The target is the small subunit of NAD(P)H nitrite reductase from Gammaproteobacteria: MSAAQNVMASEPQQVQWHYVCETNDLVTNSGVCALVDSQQVAIFSLKINGETQVFAISNYDPIGKANVLYRGLLGSIGGAPVVASPLYKEHYFLETGLCKEHDDVSVTAYAVKVEGEKVFVGV

The binder is a nanobody, numbered sequentially along its chain, and it starts as: EVKLVESGGGLVQPGGSLRLSCAASGSPYIILAMGWYRQTPGKQRDLVADISYLGYINYGDSVKGRFTISRDNTKNTVYLQMNSLKPEDTAVYYCYGKPQYGGIYWGQGTQVTVSS

Here is the predicted structure of the unmutated complex.
């Protein structure tokens, strides 16, 4: 497996790294939900240009007002990976948490790193 | 608190060019997305361009091929090169940023006017 790590926002003083799962616990092109430091985090594994990339966002859909984003449909907009909420189908960019349809809506996008077979989320 | 400082607007002739910049400061977190929206009186803000920390870029349909966005992650600064400007590009251009935690922050806006 490639160790192509998708580490965003890895500033040491601003995030605390939590071991969450192994890479084999992730389902390619799908999401899982984990509880990380009392936060519901949707974790997505995608194959982009032959490389596996892992993203983590809040599981809470602020438009639908429910913890459902891990069940959303994965896709891309302008090459950037997104998840469509299962409730009202708005798209959240997995890297940034921005909502495509509403310029004043976003979710938290958590830093992720993969070291060997271990997946860590920064909270 | 996050502060966004915009520069580079002004008056230019049709077919001309301008370069906007926007520097973010005051965030303890990485700024995951930076970019611009623009607004003409009586209309909603429209996306001009944004760029993510990892380099994903989104352009509004009306500016594709004419505008180029880039960012310097070490300076938390985003740049918008605007070429082949048209009178329709006249608007207030608002810089925005999305840090990892917290909501979306907006600059005060800079006027771009394309007129003979």

The site is mostly loops, with a few strand residues alongside. The binder's CDR2 hydrogen bonds to the target's E95 and lies against G79, A80 and P81, while CDR1 touches the target's Q14, T96 and L98. CDR3 covers a patch that includes the target's L98, S106, T108 and Y110, and framework residue R45 forms a salt bridge with the target's D103.

All the structures and outcomes here are computed, with no assay behind them. Each variant is compared with the parent sequence, meaning the best design up to that point.

According to the structural model, Y29->S in CDR1 increases binding. The tyrosine only grazes the target's Q14, and the serine only grazes Q13. Elsewhere, the binder's Y101 picks up the target's V15, while its K98 loses a hydrogen bond to the target's V107 backbone. These small exchanges don't clearly explain the gain, but S29 joins the parent sequence.

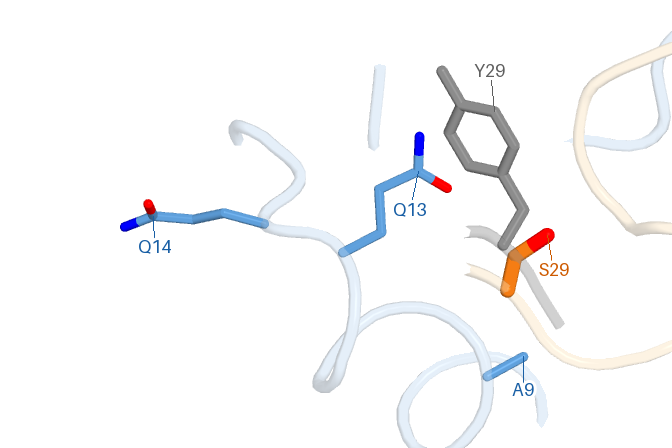
Y29->S near the target's A9, Q13 and Q14, with the old side chain gray, the new one orange and target residues blue, as in every close-up. In every panel, a dashed line is a polar contact in that particular model; the text goes by what most predictions agree on, which may be fewer bonds.

Next come L54->M, Y56->L and I57->F, all in CDR2. Predicted call: binding drops sharply. In the parent, L54 packs against the target's E95 and hydrogen bonds to it through the backbone, Y56 covers G79, A80 and P81, and I57 brushes G78. The variant has no reliable pose. Losing a flat ring over that compact patch could matter, but the three effects can't be separated.

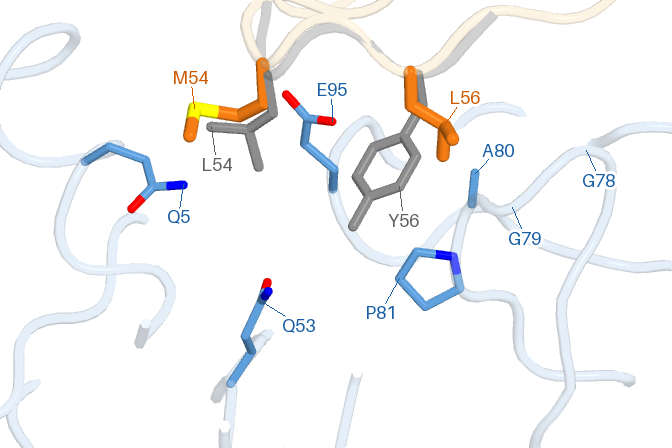
Y56->L and L54->M overlaid on the parent pose, near the target's G79, A80, P81 and E95.

S52->T, when placed in the parent sequence, shifts predicted binding far downward. This CDR2 serine hydrogen bonds to the target's E95. Threonine keeps the hydroxyl and adds just a methyl group, yet the model can no longer place the binder with confidence. The contacts don't show why so small a change costs so much here.

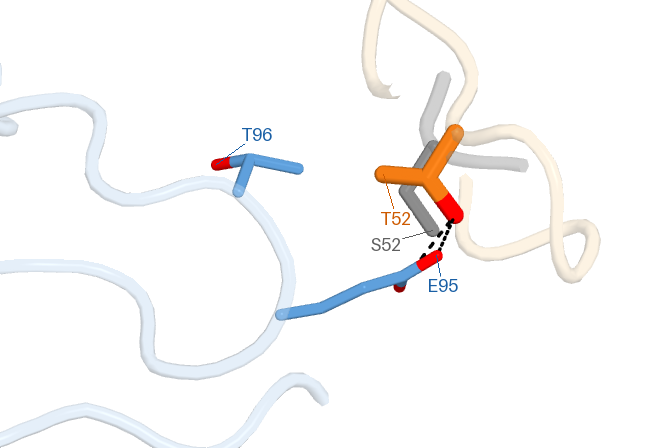
S52->T beside the target's E95 and T96.

In the model, Q100->L in CDR3 greatly weakens binding. The glutamine only skims the target's T108 through A111, but with leucine there is no dependable pose. An amide can hydrogen bond to a loop's exposed backbone and leucine's side chain cannot, which may matter, though the parent shows no such bond.

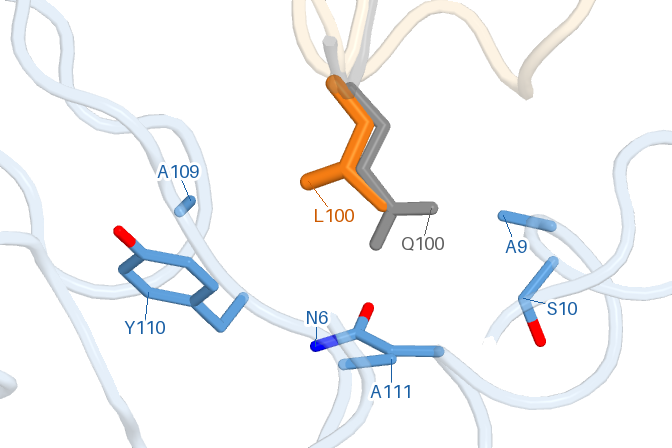
Q100->L overlaid on the parent pose, near the target's A109, Y110 and A111.

For P28->Q in CDR1 with D50->S in CDR2, the prediction is much weaker binding. P28 lightly touches the target's P12 and Q13, and D50 has no stable partner. The variant adopts a different pose, in which Q28 hydrogen bonds to the backbones of the target's A9 and Q13, and S50 bonds to E95. New hydrogen bonds need not mean a better interface when the whole binder has moved.

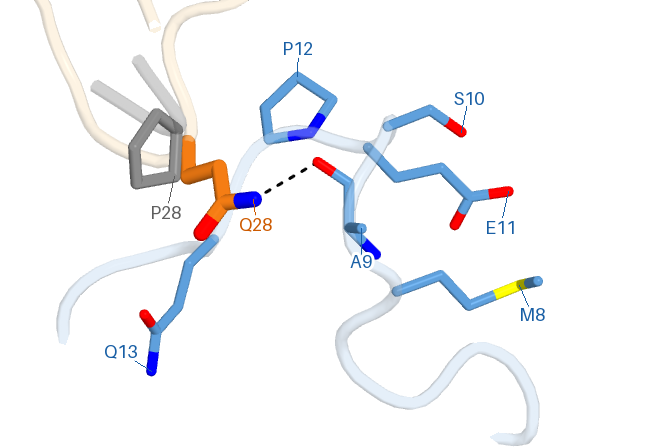
P28->Q alongside the target's M8 through Q13.

Putting I30->L, Y56->L and Y101->H into the parent, one in each CDR, lowers predicted binding steeply. I30 just reaches the target's M8 and A9, Y56 covers G79 to P81, and Y101 packs against V15 and T108 while hydrogen bonding to the G122 backbone. No convincing pose remains. Shrinking two well-seated tyrosines is a plausible cause, though neither is tested alone here.

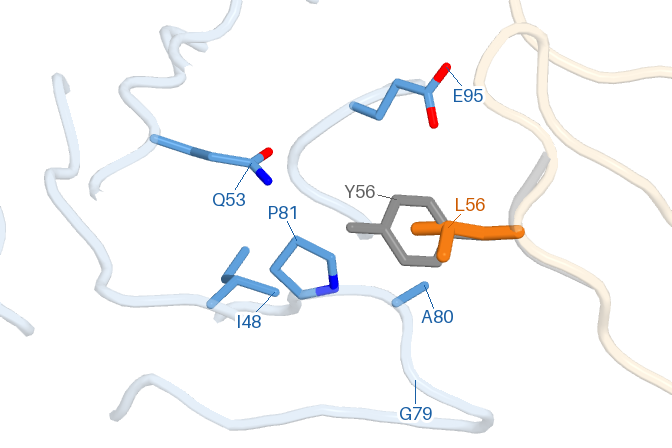
Y56->L overlaid on the parent pose, near the target's G79, A80 and P81.

The model has Y56->R in CDR2 with I104->M in CDR3 strongly decreasing binding. The binder's I104 normally rests on the target's L98, D104 and S106, and Y56 on G79 to P81. Both replacements are more flexible and may fit those surfaces less snugly. The pose becomes uncertain, and either substitution could be responsible.

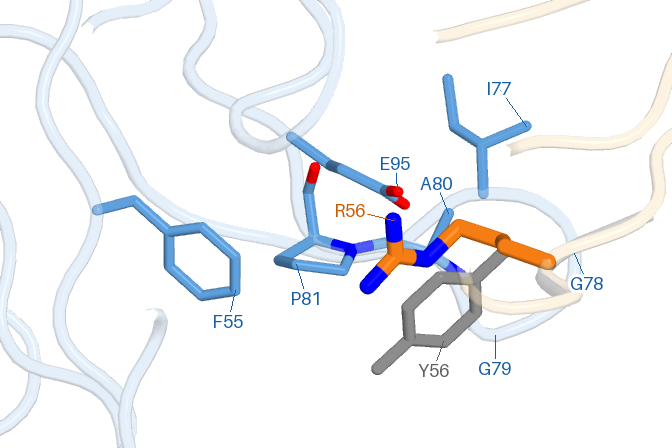
Y56->R overlaid on the parent pose, with the target's I77 through P81 and E95.

Now D50->Y in CDR2. Predicted call: a large loss of binding. Where the aspartate has no lasting contact, the tyrosine packs against the target's F93, but the pose shifts. Aromatic packing sounds attractive, yet making room for this ring may disturb the rest of the interface.

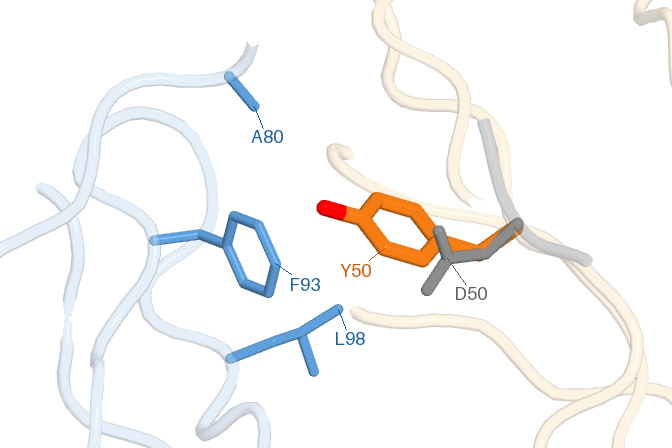
D50->Y with the target's A80, F93 and L98.

I104->S, on its own in the parent sequence, moves predicted binding a long way down. The isoleucine's packing against the target's L98, D104 and S106 gives way to an unresolved pose. A small polar serine probably can't replace that branched hydrocarbon surface, especially against L98.

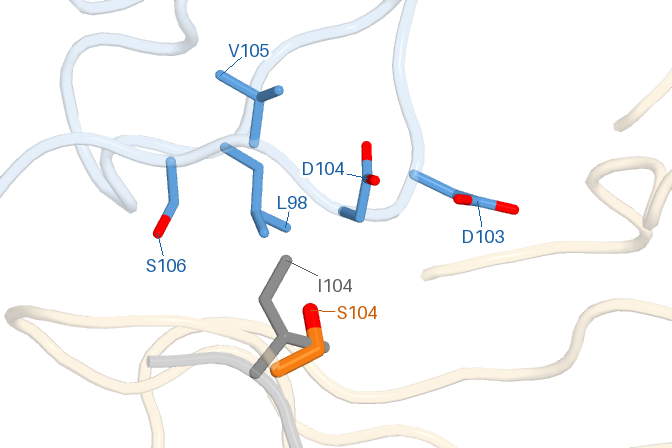
I104->S overlaid on the parent pose, near the target's L98 and D103 through S106.

According to the model, G103->Y in CDR3 decreases binding. The glycine sits lightly against the target's S106, and the tyrosine finds no consistent partner. The ring adds bulk without adding interface, and the loop may miss glycine's backbone freedom.

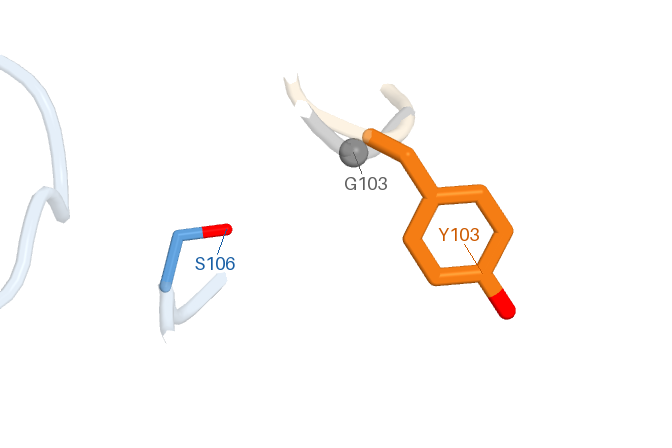
G103->Y near the target's S106.

With S52->K, the computed verdict is a severe drop in binding. Lysine might seem a natural partner for the target's acidic E95, but the serine's hydrogen bond is traded for a pose the model can't settle. The side chain is probably too long for this spot.

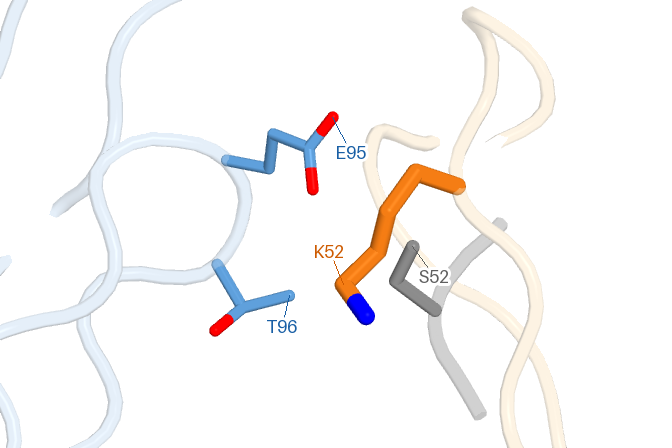
S52->K beside the target's E95 and T96.

S29->A, S52->R and N58->Q, placed together in the parent, shift predicted binding heavily for the worse. S29 and the CDR2 residue N58 are marginal contacts, the first with the target's Q13 and the second with I77, G78 and F93, while S52 bonds to E95. Again no trustworthy pose emerges. Crowding by arginine would fit the lysine result, but it isn't isolated.

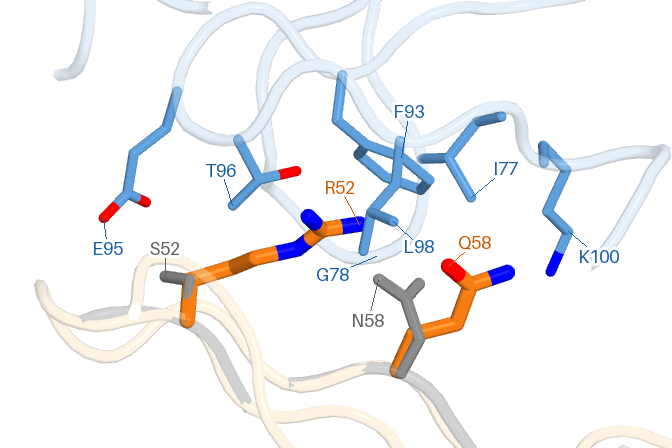
S52->R and N58->Q overlaid on the parent pose, near the target's I77, G78, F93, E95 and T96.

The structural model has S52->W with Y101->L greatly decreasing binding. This removes the hydroxyls from two positions that hydrogen bond to the target, at E95 and the G122 backbone, along with the ring that packs on V15 and T108. The binder has no clear placement, and either change could account for that.

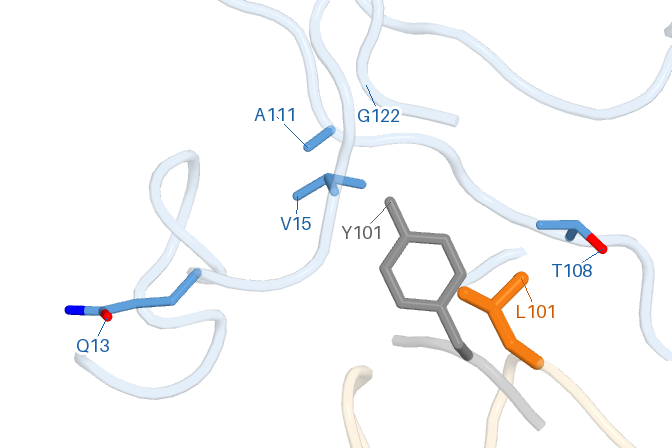
Y101->L among the target's Q13, V15, T108, A111 and G122.

Next are S52->T, L54->R and N58->F, all in CDR2. Predicted call: binding is greatly enhanced. T52 keeps the hydrogen bond to the target's E95 and adds packing against E95 and T96. R54 retains leucine's backbone bond and packing with E95, and also reaches the target's F55 and hydrogen bonds to its Q53. F58 turns a glancing contact into packing against G78, A80 and F93, a largely nonpolar patch suited to a ring. In CDR3, Q100 now rests on the target's A111.

All three substitutions enter the parent sequence. Since S52->T alone fares so badly, its effect evidently depends on its neighbors, and the credit belongs to the set.

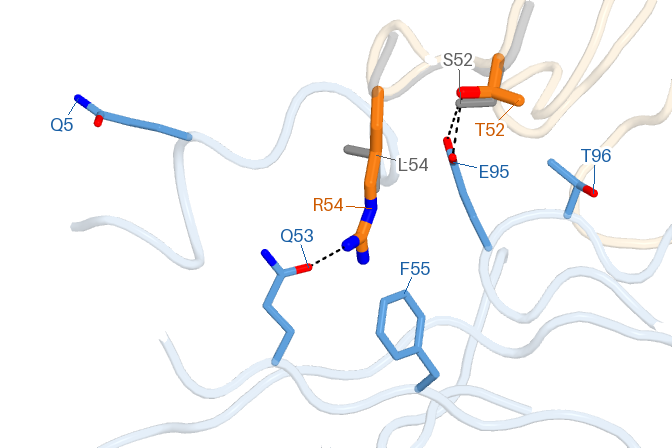
L54->R and S52->T with the target's Q53, F55, E95 and T96.

S29->Y with the CDR3 substitution Y96->F, when placed in this new parent, shifts predicted binding favorably. S29 has no steady partner by now, and the restored tyrosine packs against the target's Q13. Binder position 96 only brushes the target's L98 with either ring. The Q13 contact may help, which would make the best residue at 29 depend on context, but the pair isn't separated. Both are carried forward.

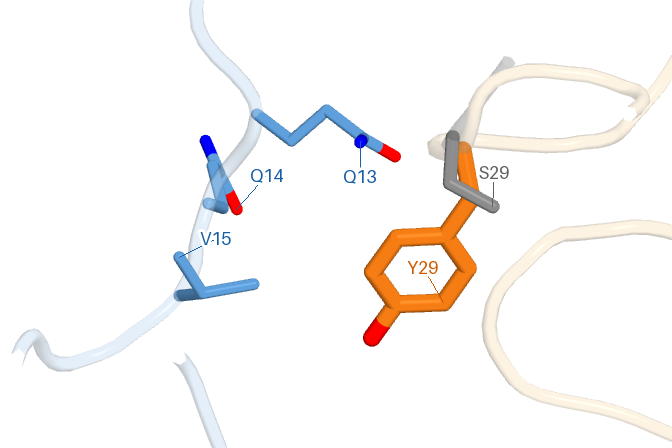
S29->Y beside the target's Q13, Q14 and V15.

In the model, Y101->D decreases binding. The tyrosine now packs against the target's V15, T108 and Y110 and hydrogen bonds to the backbones of A111 and G122, whereas aspartate scarcely reaches T108. The binder's K98 regains its bond to the target's V107, and Q100 bonds to A109 through its own backbone instead. These adjustments apparently can't make up for the ring's reach and surface.

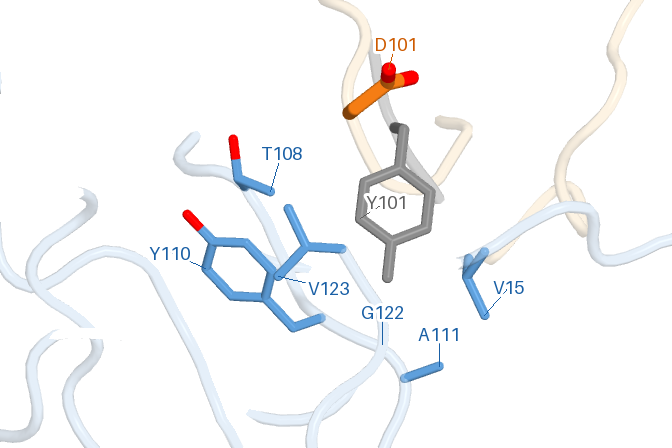
Y101->D with the target's V15, T108, Y110, A111 and G122.

For Y29->T, the predicted call is reduced binding. The packing against the target's Q13 disappears, and Y101 loses its bond to the target's A111 backbone, although K98 recovers the one to V107. With CDR2 remodeled, the larger residue at 29 seems useful in a way it wasn't at the start.

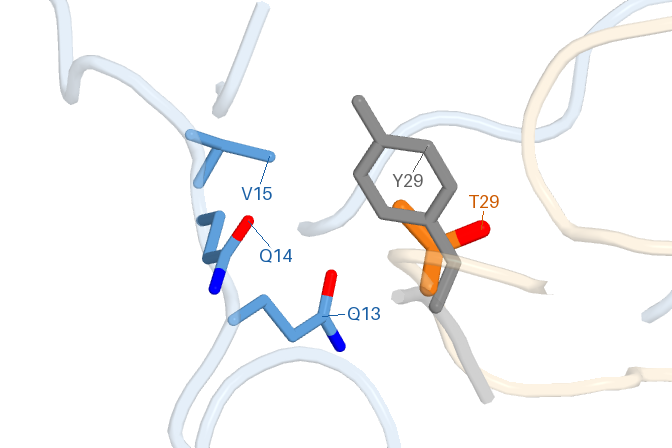
Y29->T near the target's Q13, Q14 and V15.

P28->V, when placed in the parent sequence, leaves predicted binding about where it was. Proline and valine both just graze the target's Q13, so there seems to be little to gain or lose. The parent keeps its proline.

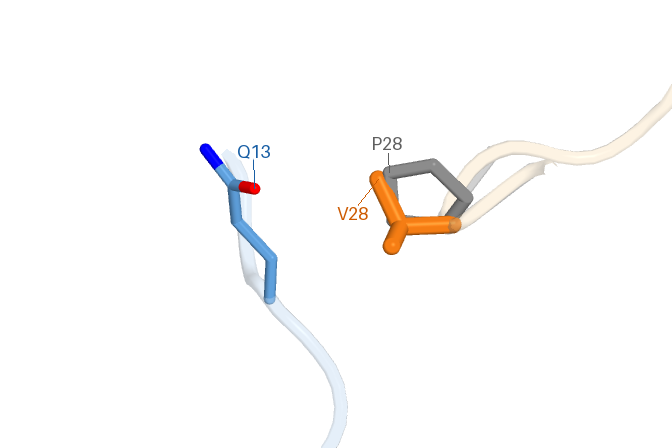
P28->V near the target's Q13.

The best design overall carries S52->T, L54->R, N58->F and Y96->F, with position 29 back at its original tyrosine. Its interface is modeled with confidence, and it is predicted to bind far better than the start: EVKLVESGGGLVQPGGSLRLSCAASGSPYIILAMGWYRQTPGKQRDLVADITYRGYIFYGDSVKGRFTISRDNTKNTVYLQMNSLKPEDTAVYYCFGKPQYGGIYWGQGTQVTVSS

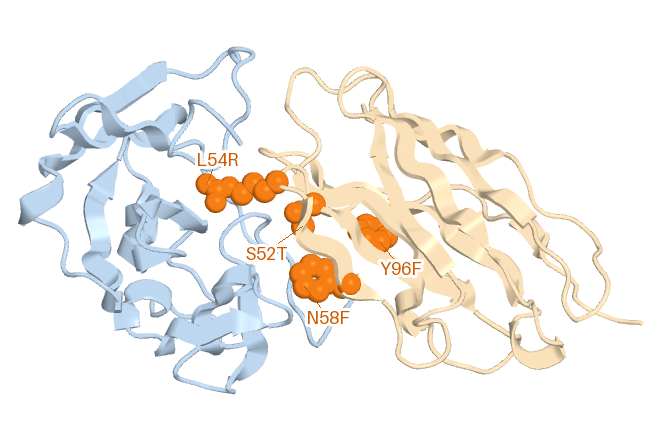
The final complex, with the target pale blue, the binder pale orange and side chains that differ from the start as orange spheres.

For this target, the predictions favor a CDR2 built around the target's E95. That means a small hydroxyl residue at binder position 52, with threonine favored in the company of R54 and F58. The long, polar R54 reaches the target's Q53 and F55, while the rings of Y56 and F58 cover G78 to P81 and F93.

In CDR3, they favor a tyrosine at 101 to span the target's V15, T108 and Y110, a glutamine at 100 to bond with Q13 and the A109 backbone, and a branched hydrophobic residue at 104 against the target's L98. The binder's K98 and its R45 salt bridge to the target's D103 persist, though neither is varied. In the final setting, Y29 is preferred to threonine beside the target's Q13, and position 28 tolerates valine.

The predictions argue against long or bulky residues at binder position 52, tyrosine at 50 or 103, leucine at 100, and small polar replacements at 101 or 104. They also suggest judging neighboring CDR2 substitutions together, since one that hurts alone can belong to the most favorable combination.